# Recognition of the putative mRNA interferase YoeB by a nanobody

A protein surface that mixes oily and polar groups asks two things of a partner. Its nonpolar side chains must be covered closely enough to exclude water, while any polar groups buried alongside them need replacements for the hydrogen bonds they lose. The putative mRNA interferase YoeB from Methylobacter sp. poses this problem at a site where a strand and neighbouring helices present aromatic rings, aliphatic chains, amides and a positive charge.

Target sequence: MISFEQQGWEDYLFWQQTDKTKIKRINQLIRDIQRDPFDGIGKPEALRHGLTGLWSRRIDDEHRLIYSVNDKKIIIAQCRYHYGD

The binder is a nanobody of 125 residues.

Starting design: DVQLVESGGGSVQAGGSLRLSCAASGKTSDIAVMGWFRQAPGKEREGVAAGVIDIGFAYYADSVKGRFTVSLDNAENTVYLQMNSLKPEDTALYYCAADDIVSANLLRPEAMDYWGQGTQVTVSS

Predicted starting complex, target first:
């Protein structure tokens, strides 16, 4: 199951409006996260912040897809810029 | 150049269930979102549930969360609405809708360019 945090949804809409190639890459990453949240395309890496585990996959050199996995729920936190910027 | 055909409407007693389906045909390769809207007599059309087809993301109106489930068949360009625990206030003409663009609020009627003719759902007490 996919859900979006507010920032992740705003980023997703940004790409919908500005760059069709980027949104296609993001959709590909999201589908692969649903197949296997911890291995696959985009060089998945665990990020460790506070109480919840976050993961990163590469959109391109500048942008990352940041997500978490809880009880088979995948939450998209961000899909623009690097995490922490 | 996209046609939407709804089916599955009907009459049911309160607490009952119905399953609606909507098939898209024509130039469907660019469809990004599909969903369900409804209009009761004397009211404005309102969003019920809609989803982003490519990633299987679905969003629901608060009034139907936990009772209604959208499922999307990406290969068939078909959206389903499973309606459980139906209430008389769910009585309405139910429309399938679709669009080529993911909008900020998927449940606004203005987010959708393509519309079906509607299927009536009537829930009696």
């Amino acid at each position: 199951m996919i859900s979006f945090e507010q920032q992740g949804w705003e980023d997703y809409l940004f790409w919908q409006q500005t760059d069709k190639t980027k949104i296609k890459r993001i959709n590909q990453l999201i589908r692969d996260i649903q197949r296997d949240p911890f291995d696959g395309i985009g060089k998945p890496e665990a990020l460790r912040h506070g109480l919840t585990g976050l993961w990163s996959r590469r959109i391109d050199d500048e942008h990352r897809l940041i997500y978490s996995v809880n009880d088979k729920k995948i939450i998209i936190a961000q899909c623009r810029y690097h995490y922490g910027d | 150049d996209v046609q939407l055909v709804e089916s599955g409407g009907g009459s049911v007693q309160a607490g009952g269930s119905l399953r609606l389906s909507c098939a898209a045909s024509g130039k469907t390769s660019d469809i990004a979102v599909m969903g369900w809207f409804r209009q009761a007599p004397g009211k404005e059309r309102e969003g019920v549930a809609a989803g982003v087809i490519d990633i299987g993301f679905a969003y629901y109106a608060d009034s139907v969360k936990g009772r209604f489930t959208v499922s999307l068949d990406n290969a068939e360009n078909t959206v389903y609405l499973q309606m459980n625990s139906l209430k008389p206030e769910d009585t309405a003409l139910y429309y399938c809708a679709a669009d080529d663009i993911v909008s900020a609020n998927l449940l606004r009627p203005e987010a959708m360019d393509y519309w079906g003719q509607g299927t009536q759902v009537t829930v009696s007490s």

Residues are numbered sequentially along each chain, with no antibody numbering scheme. All structures and changes in binding described here are computed, and none has been measured.

In the starting complex, the binder's CDR2 loop places I55 against target F4, Y12, N27 and I30, with a backbone hydrogen bond to Q34, and lays F57 across target I2, S3, F4 and W9. From CDR3, V102 meets target W9 and Q16, and the backbone of A104 hydrogen-bonds to W9. Each step mutates the best design so far and is judged against it.

## 1. D100L

Our calculations indicate that D100L, in the binder's CDR3, favors complex formation with the target. Neither the aspartate nor the leucine makes a steady contact with YoeB, so the gain has no direct explanation at the interface. Exchanging a charge for a nonpolar side chain may influence how the loop settles. The mutation is carried forward.

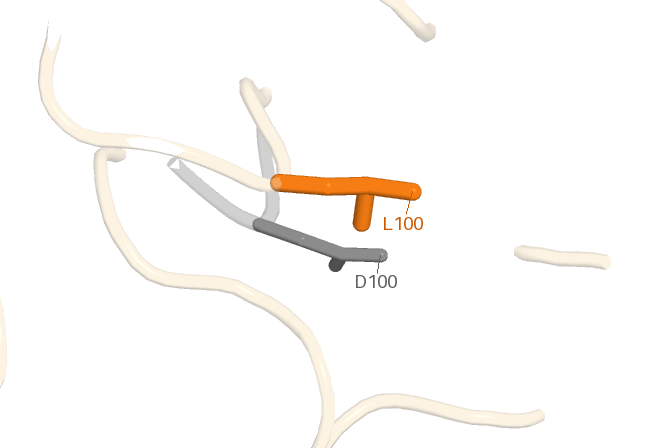
The D100L site, with no target residue near enough to draw; in the close-ups, the old side chain is gray, the new one orange and target residues blue. Only one of the repeated predictions is pictured each time, with dashes for its possible hydrogen bonds; only those that persist from model to model count as bonds in the text.

## 2. D54S

In comparison to the best design so far, the binder carrying D54S in CDR2 shows a large predicted loss of affinity. D54 rests against target N27 and hydrogen-bonds to it, while also making a backbone hydrogen bond to target R31. With serine, which is shorter and uncharged, the complex cannot be modelled reliably. That leaves no new contacts to compare, and the loss cannot be assigned to any particular bond. D54 stays.

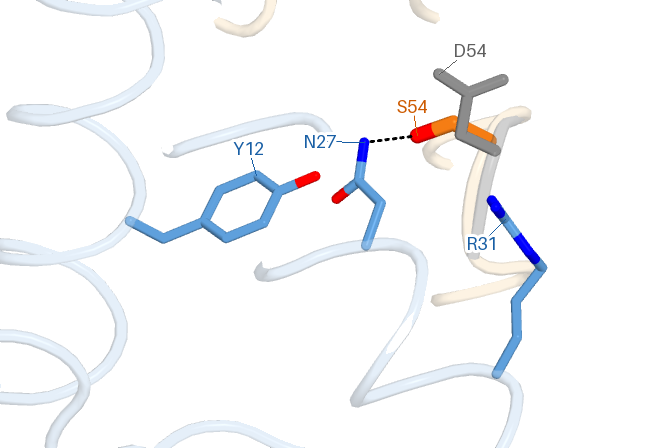
D54S beside target Y12, N27 and R31.

## 3. V102F

Our model suggests that V102F, in CDR3, strongly hinders recognition of the target. The compact valine sits against target W9, Y12 and Q16, whereas the phenylalanine variant finds no convincing binding arrangement. An extra ring might seem a natural partner for an aromatic patch, but this one probably needs more room than the site allows. Valine is retained.

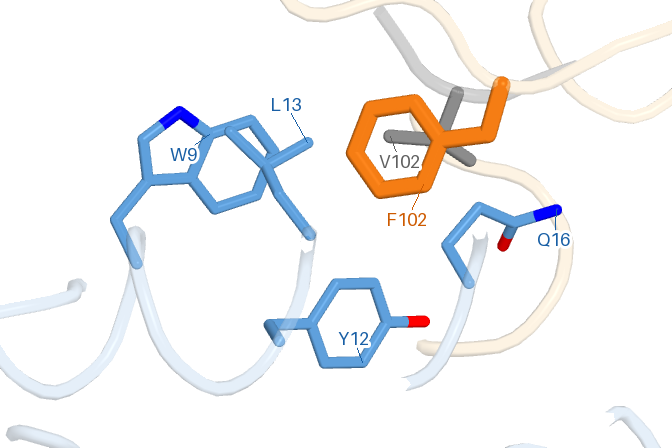
V102F laid onto the earlier design's pose, with target W9, Y12, L13 and Q16.

## 4. S103W

With S103W, also in CDR3, predicted binding weakens. Serine only grazes target W9 and L13, and tryptophan does no more despite its much larger surface. Elsewhere, binder V52 comes to rest against target Y12, which hints at a small rearrangement. The contacts do not explain the decline, but they show that added bulk need not yield added packing. The mutation is dropped.

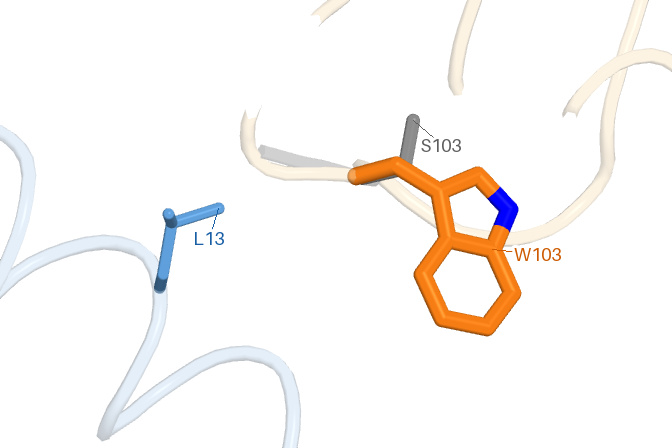
S103W next to target L13.

## 5. G56S/V102I

Our calculations indicate that G56S/V102I, spanning CDR2 and CDR3, disfavors complex formation. Binder position 56 has no stable contact as either glycine or serine. Isoleucine at 102 keeps the valine's contacts with target W9, Y12 and Q16 and also reaches L13.

The extra carbon may crowd the site, in keeping with the phenylalanine result. Alternatively, serine may restrict a backbone that benefits from glycine's freedom between I55 and F57. The two effects cannot be separated, and neither mutation is kept.

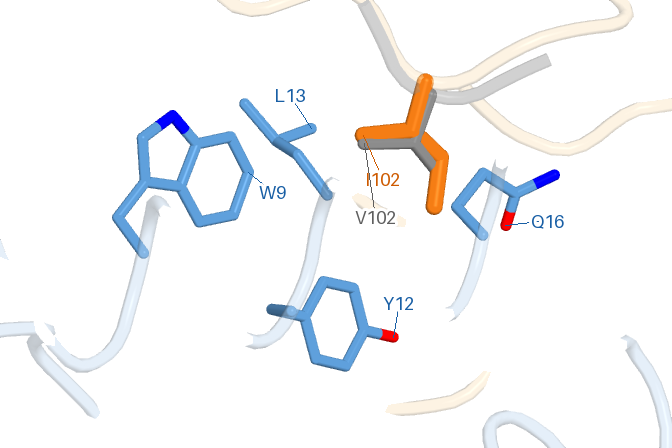
V102I among target W9, Y12, L13 and Q16.

## 6. D54A

In comparison to the best design so far, the binder carrying D54A shows essentially no change in predicted affinity. Alanine gives up both the hydrogen bond and the packing with target N27, but preserves the backbone hydrogen bond to target R31.

The aspartate side chain therefore appears dispensable, perhaps because its interactions only just repay the cost of taking a carboxylate out of water. It follows that losing this group cannot by itself account for the serine result in step 2, which remains unexplained. With no gain from alanine, D54 stays.

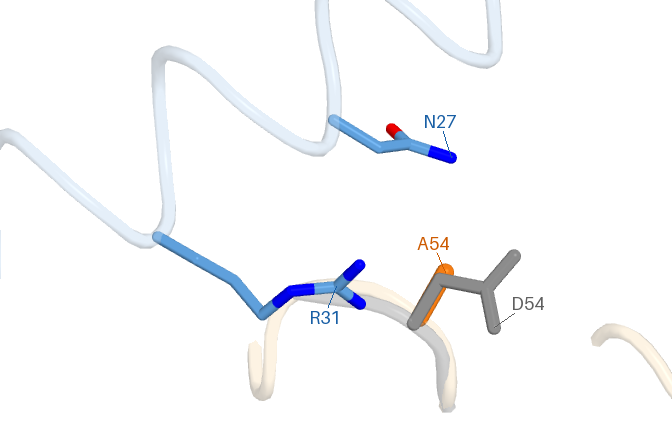
D54A facing target N27 and R31.

## 7. S29F

Our model suggests that S29F, in the binder's CDR1, has no appreciable effect on recognition. Neither side chain engages the target persistently. A nonpolar ring helps most when it has a surface to cover, and this position seems to offer none on YoeB. Serine is kept.

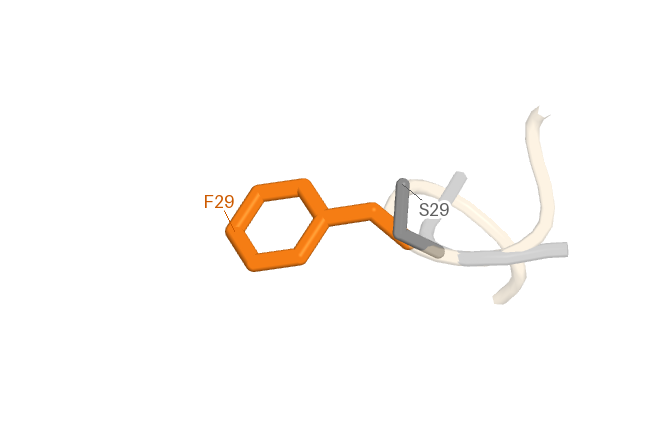
The S29F site, where no target residue lies close enough to be drawn.

## 8. I55Y

With I55Y, in CDR2, predicted binding weakens sharply. Isoleucine nestles among target F4, Y12, N27 and I30, and its backbone hydrogen-bonds to target Q34. The tyrosine variant gives no dependable model of the complex. A likely reason is that a long, flat ring with a polar tip fits poorly in a largely nonpolar recess suited to a branched aliphatic chain. I55 remains.

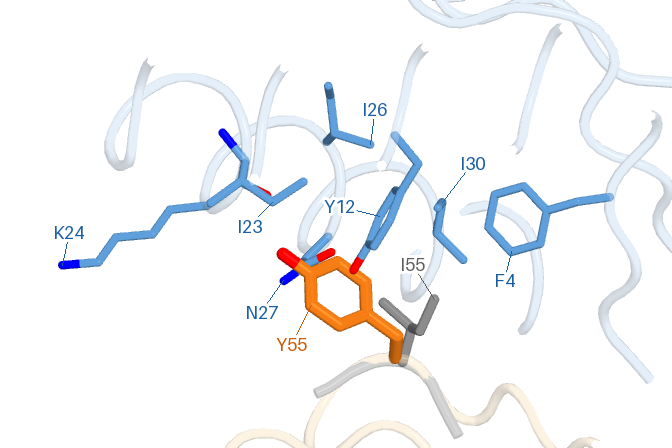
I55Y laid onto the earlier design's pose, with target residues including F4, Y12, N27 and I30.

## 9. I55P

Our calculations indicate that I55P strongly disfavors complex formation. Again, no credible arrangement replaces the isoleucine's packing and its backbone bond to target Q34. Proline is nonpolar, but it has less reach, constrains the backbone and lacks an amide hydrogen. Taken with tyrosine, it suggests that this position depends on shape and loop geometry as well as hydrophobicity. The mutation is discarded.

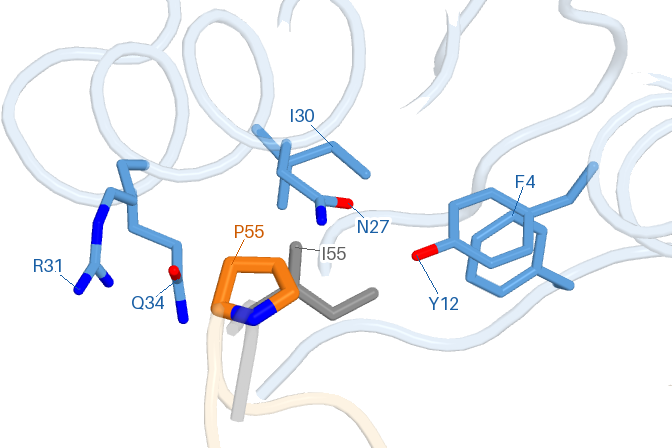
I55P with target F4, Y12, N27, I30, R31 and Q34.

## 10. I101S

In comparison to the best design so far, the binder carrying I101S in CDR3 shows a predicted gain in affinity. Isoleucine merely brushes target Q16, and serine has no regular contact at all. The gain thus comes without any new interaction. One possibility is that a small polar residue is better suited to a spot where a nonpolar chain finds little to cover. S101 joins L100 in the best design so far.

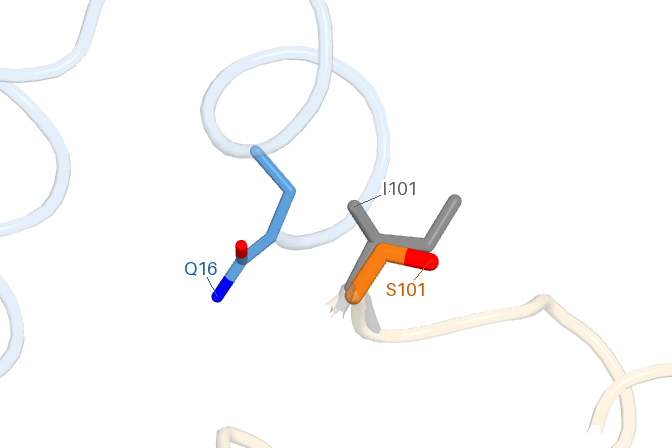
I101S near target Q16.

## 11. F57L/A104E

Our model suggests that F57L/A104E, in CDR2 and CDR3, severely hinders recognition. Beforehand, F57 covers target I2, S3, F4 and W9, and the backbone of A104 hydrogen-bonds to W9. Afterward, the binder cannot be placed with any certainty. Leucine lacks the ring's broad face, and glutamate brings bulk and charge close to the target's tryptophan. Either could be responsible, and both are set aside.

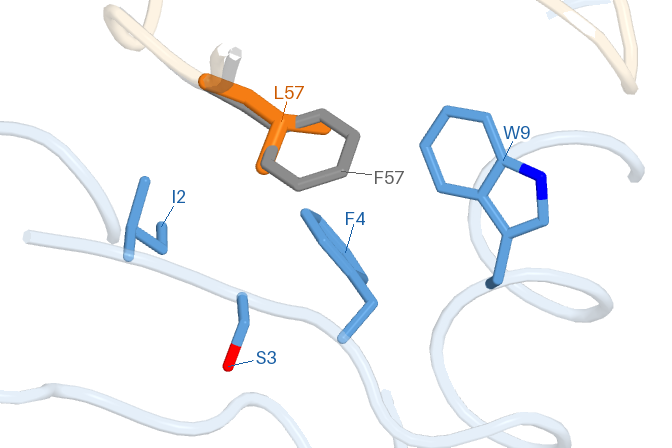
F57L against target I2, S3, F4 and W9.

## 12. D54E/S103R

With D54E/S103R, in CDR2 and CDR3, predicted binding improves. In the model of the preceding best design, D54 holds only its backbone hydrogen bond to target R31. Glutamate, longer by a methylene group, forms a salt bridge with R31 and both packs against and hydrogen-bonds to target N27. Arginine at 103, like serine, makes only glancing contact with target W9 and L13.

The longer reach plausibly lets the carboxylate contribute where aspartate did no better than alanine. Since neither mutation is tested alone, however, the gain belongs to the pair. Both are carried forward.

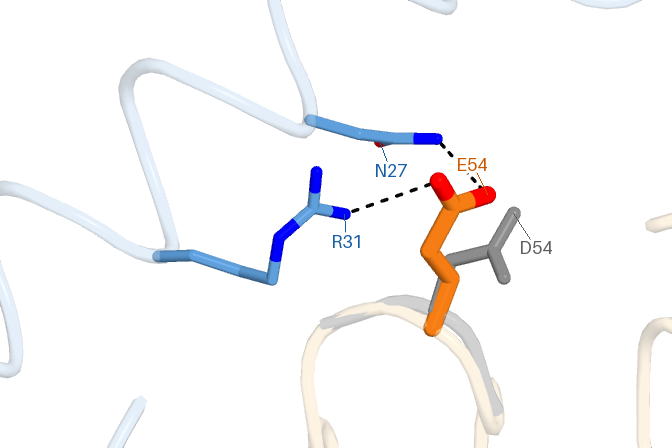
D54E with target N27 and R31.

## 13. F57H/A104Y

Our calculations indicate that F57H/A104Y strongly disfavors complex formation. No trustworthy structure emerges to show what becomes of F57's contacts with the target strand and W9, or of A104's backbone bond to W9. Histidine keeps a ring but makes it smaller and more polar, while tyrosine demands far more space than alanine. As in step 11, the cause could lie at either position. F57 and A104 stay.

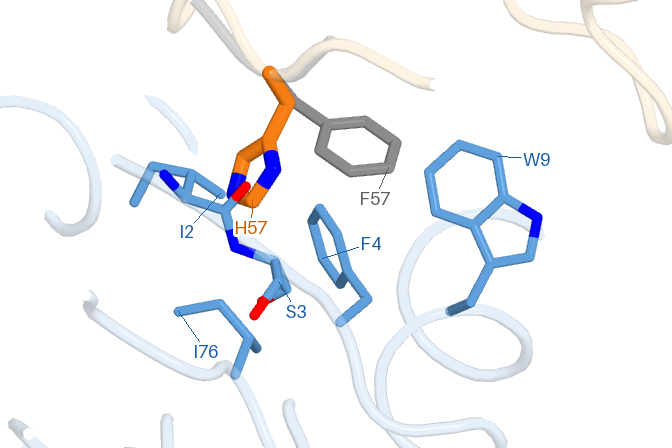
F57H laid onto the earlier design's pose, with target I2, S3, F4, W9 and I76.

## 14. R103K

In comparison to the best design so far, the binder carrying R103K shows about the same predicted affinity. Lysine skims target W9 and L13 just as arginine does. Both are flexible and positively charged, and their equivalence suggests that arginine's guanidinium group has no specific role here. R103 is retained.

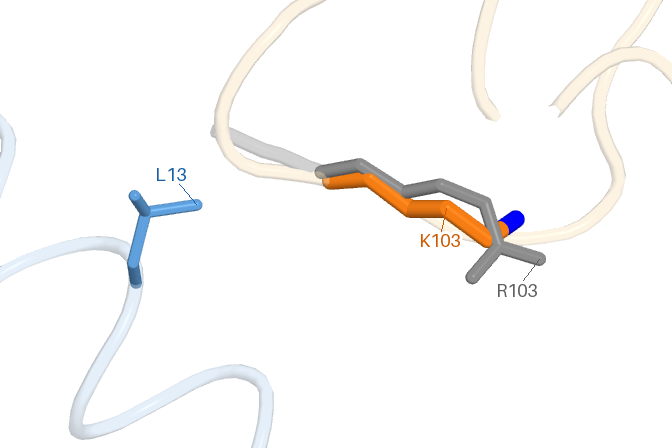
R103K alongside target L13.

## 15. L106W

Our model suggests that L106W, in CDR3, greatly hinders recognition. In the best design so far, L106 leans against target W9, but with tryptophan the binding geometry becomes uncertain. Binder F57, V102 and A104 also gather around W9, so a bulky indole may be unable to fit without displacing its neighbours. Leucine is kept.

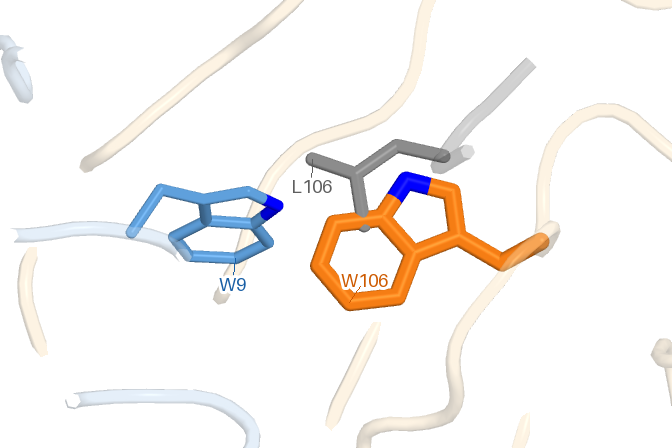
L106W next to target W9.

## 16. F57L/R103L

With F57L/R103L, predicted binding falls steeply. The parent design has F57 spread over target I2, S3, F4 and W9, and R103 in light contact with W9 and L13. The variant settles into no well-defined complex.

Every variant that replaces F57 has fared very poorly, with different companion mutations, which points to the phenyl ring as important. This remains an inference because F57 is never changed alone. Neither mutation is adopted.

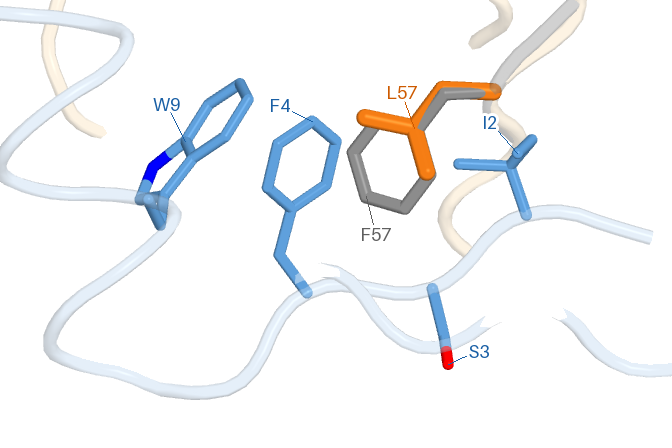
F57L laid onto the earlier design's pose, with target I2, S3, F4 and W9.

## 17. R108P

Our calculations indicate that R108P, in CDR3, strongly disfavors complex formation. Neither residue has a lasting contact with the target, so the contacts offer no explanation. The binder already has a proline at 109, and another beside it may distort the loop that presents V102, A104 and L106. R108 stays.

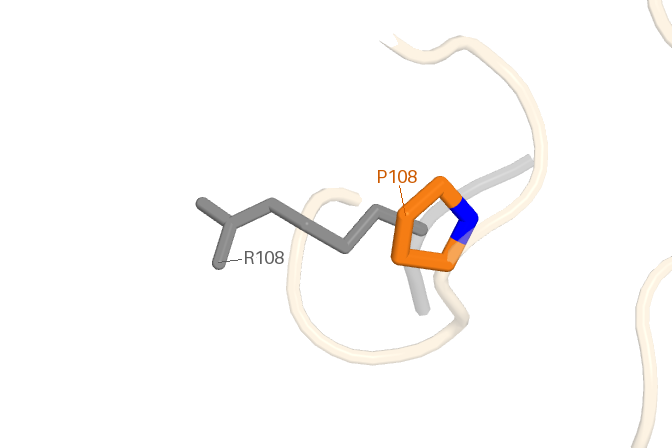
The R108P site, with no target residue near enough to draw.

## 18. A32L

In comparison to the best design so far, the binder carrying A32L in CDR1 shows a predicted gain in affinity. Alanine makes no steady contact, whereas the longer leucine just reaches target Q16. It may fill a little space at the rim of the interface or support the adjacent loops, although so faint a contact is only a partial explanation. The mutation is kept.

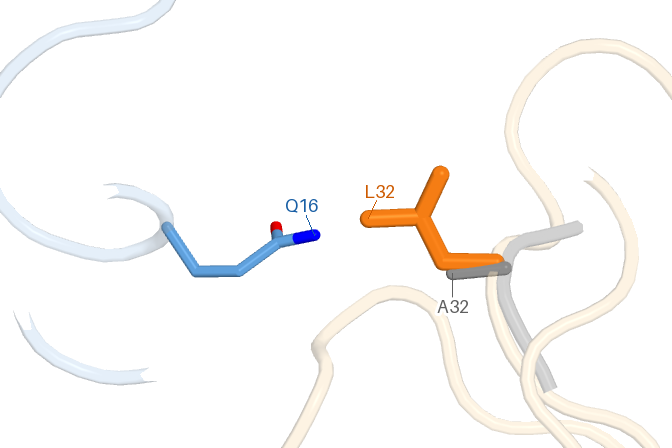
A32L near target Q16.

## The resulting design

The best design overall carries A32L/D54E/D100L/I101S/S103R. It is predicted to bind far better than the starting design, and its interface is modelled with confidence.

Final design: DVQLVESGGGSVQAGGSLRLSCAASGKTSDILVMGWFRQAPGKEREGVAAGVIEIGFAYYADSVKGRFTVSLDNAENTVYLQMNSLKPEDTALYYCAADLSVRANLLRPEAMDYWGQGTQVTVSS

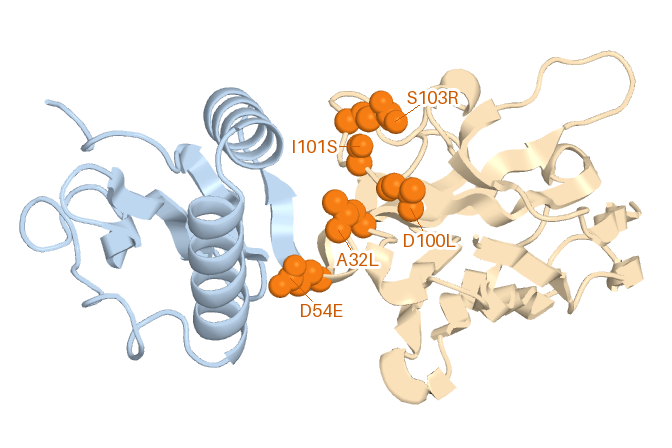
The whole final complex, with the target in pale blue, the binder in pale orange and the side chains that differ from the start as orange spheres.

## What this target asks of a binder

The predictions favor a closely fitted nonpolar core. In CDR2, the binder's I55 supplies a branched aliphatic chain for target F4, Y12, N27 and I30, along with a backbone hydrogen bond to Q34. F57 lays a nonpolar ring across the target strand and W9. In CDR3, the favored residues around target W9 are modest in size: valine at 102, which also meets Q16, alanine at 104 with its backbone hydrogen bond, and leucine at 106. The side-chain preferences at 57 and 104 rest on paired mutations only.

At the polar edge, the models favor glutamate at binder position 54, long enough to engage target N27 and pair with R31. Its benefit is seen together with arginine at 103, where lysine serves about equally well. Leucine at 32 and 100 and serine at 101 are also favored despite little or no contact, so positions just outside the interface deserve attention.

The predictions argue against large aromatic side chains at binder positions 55, 102, 103 and 106, proline at 55 or 108, and serine at 54. Overall, they favor preserving the fit of the core and seeking gains around its margins.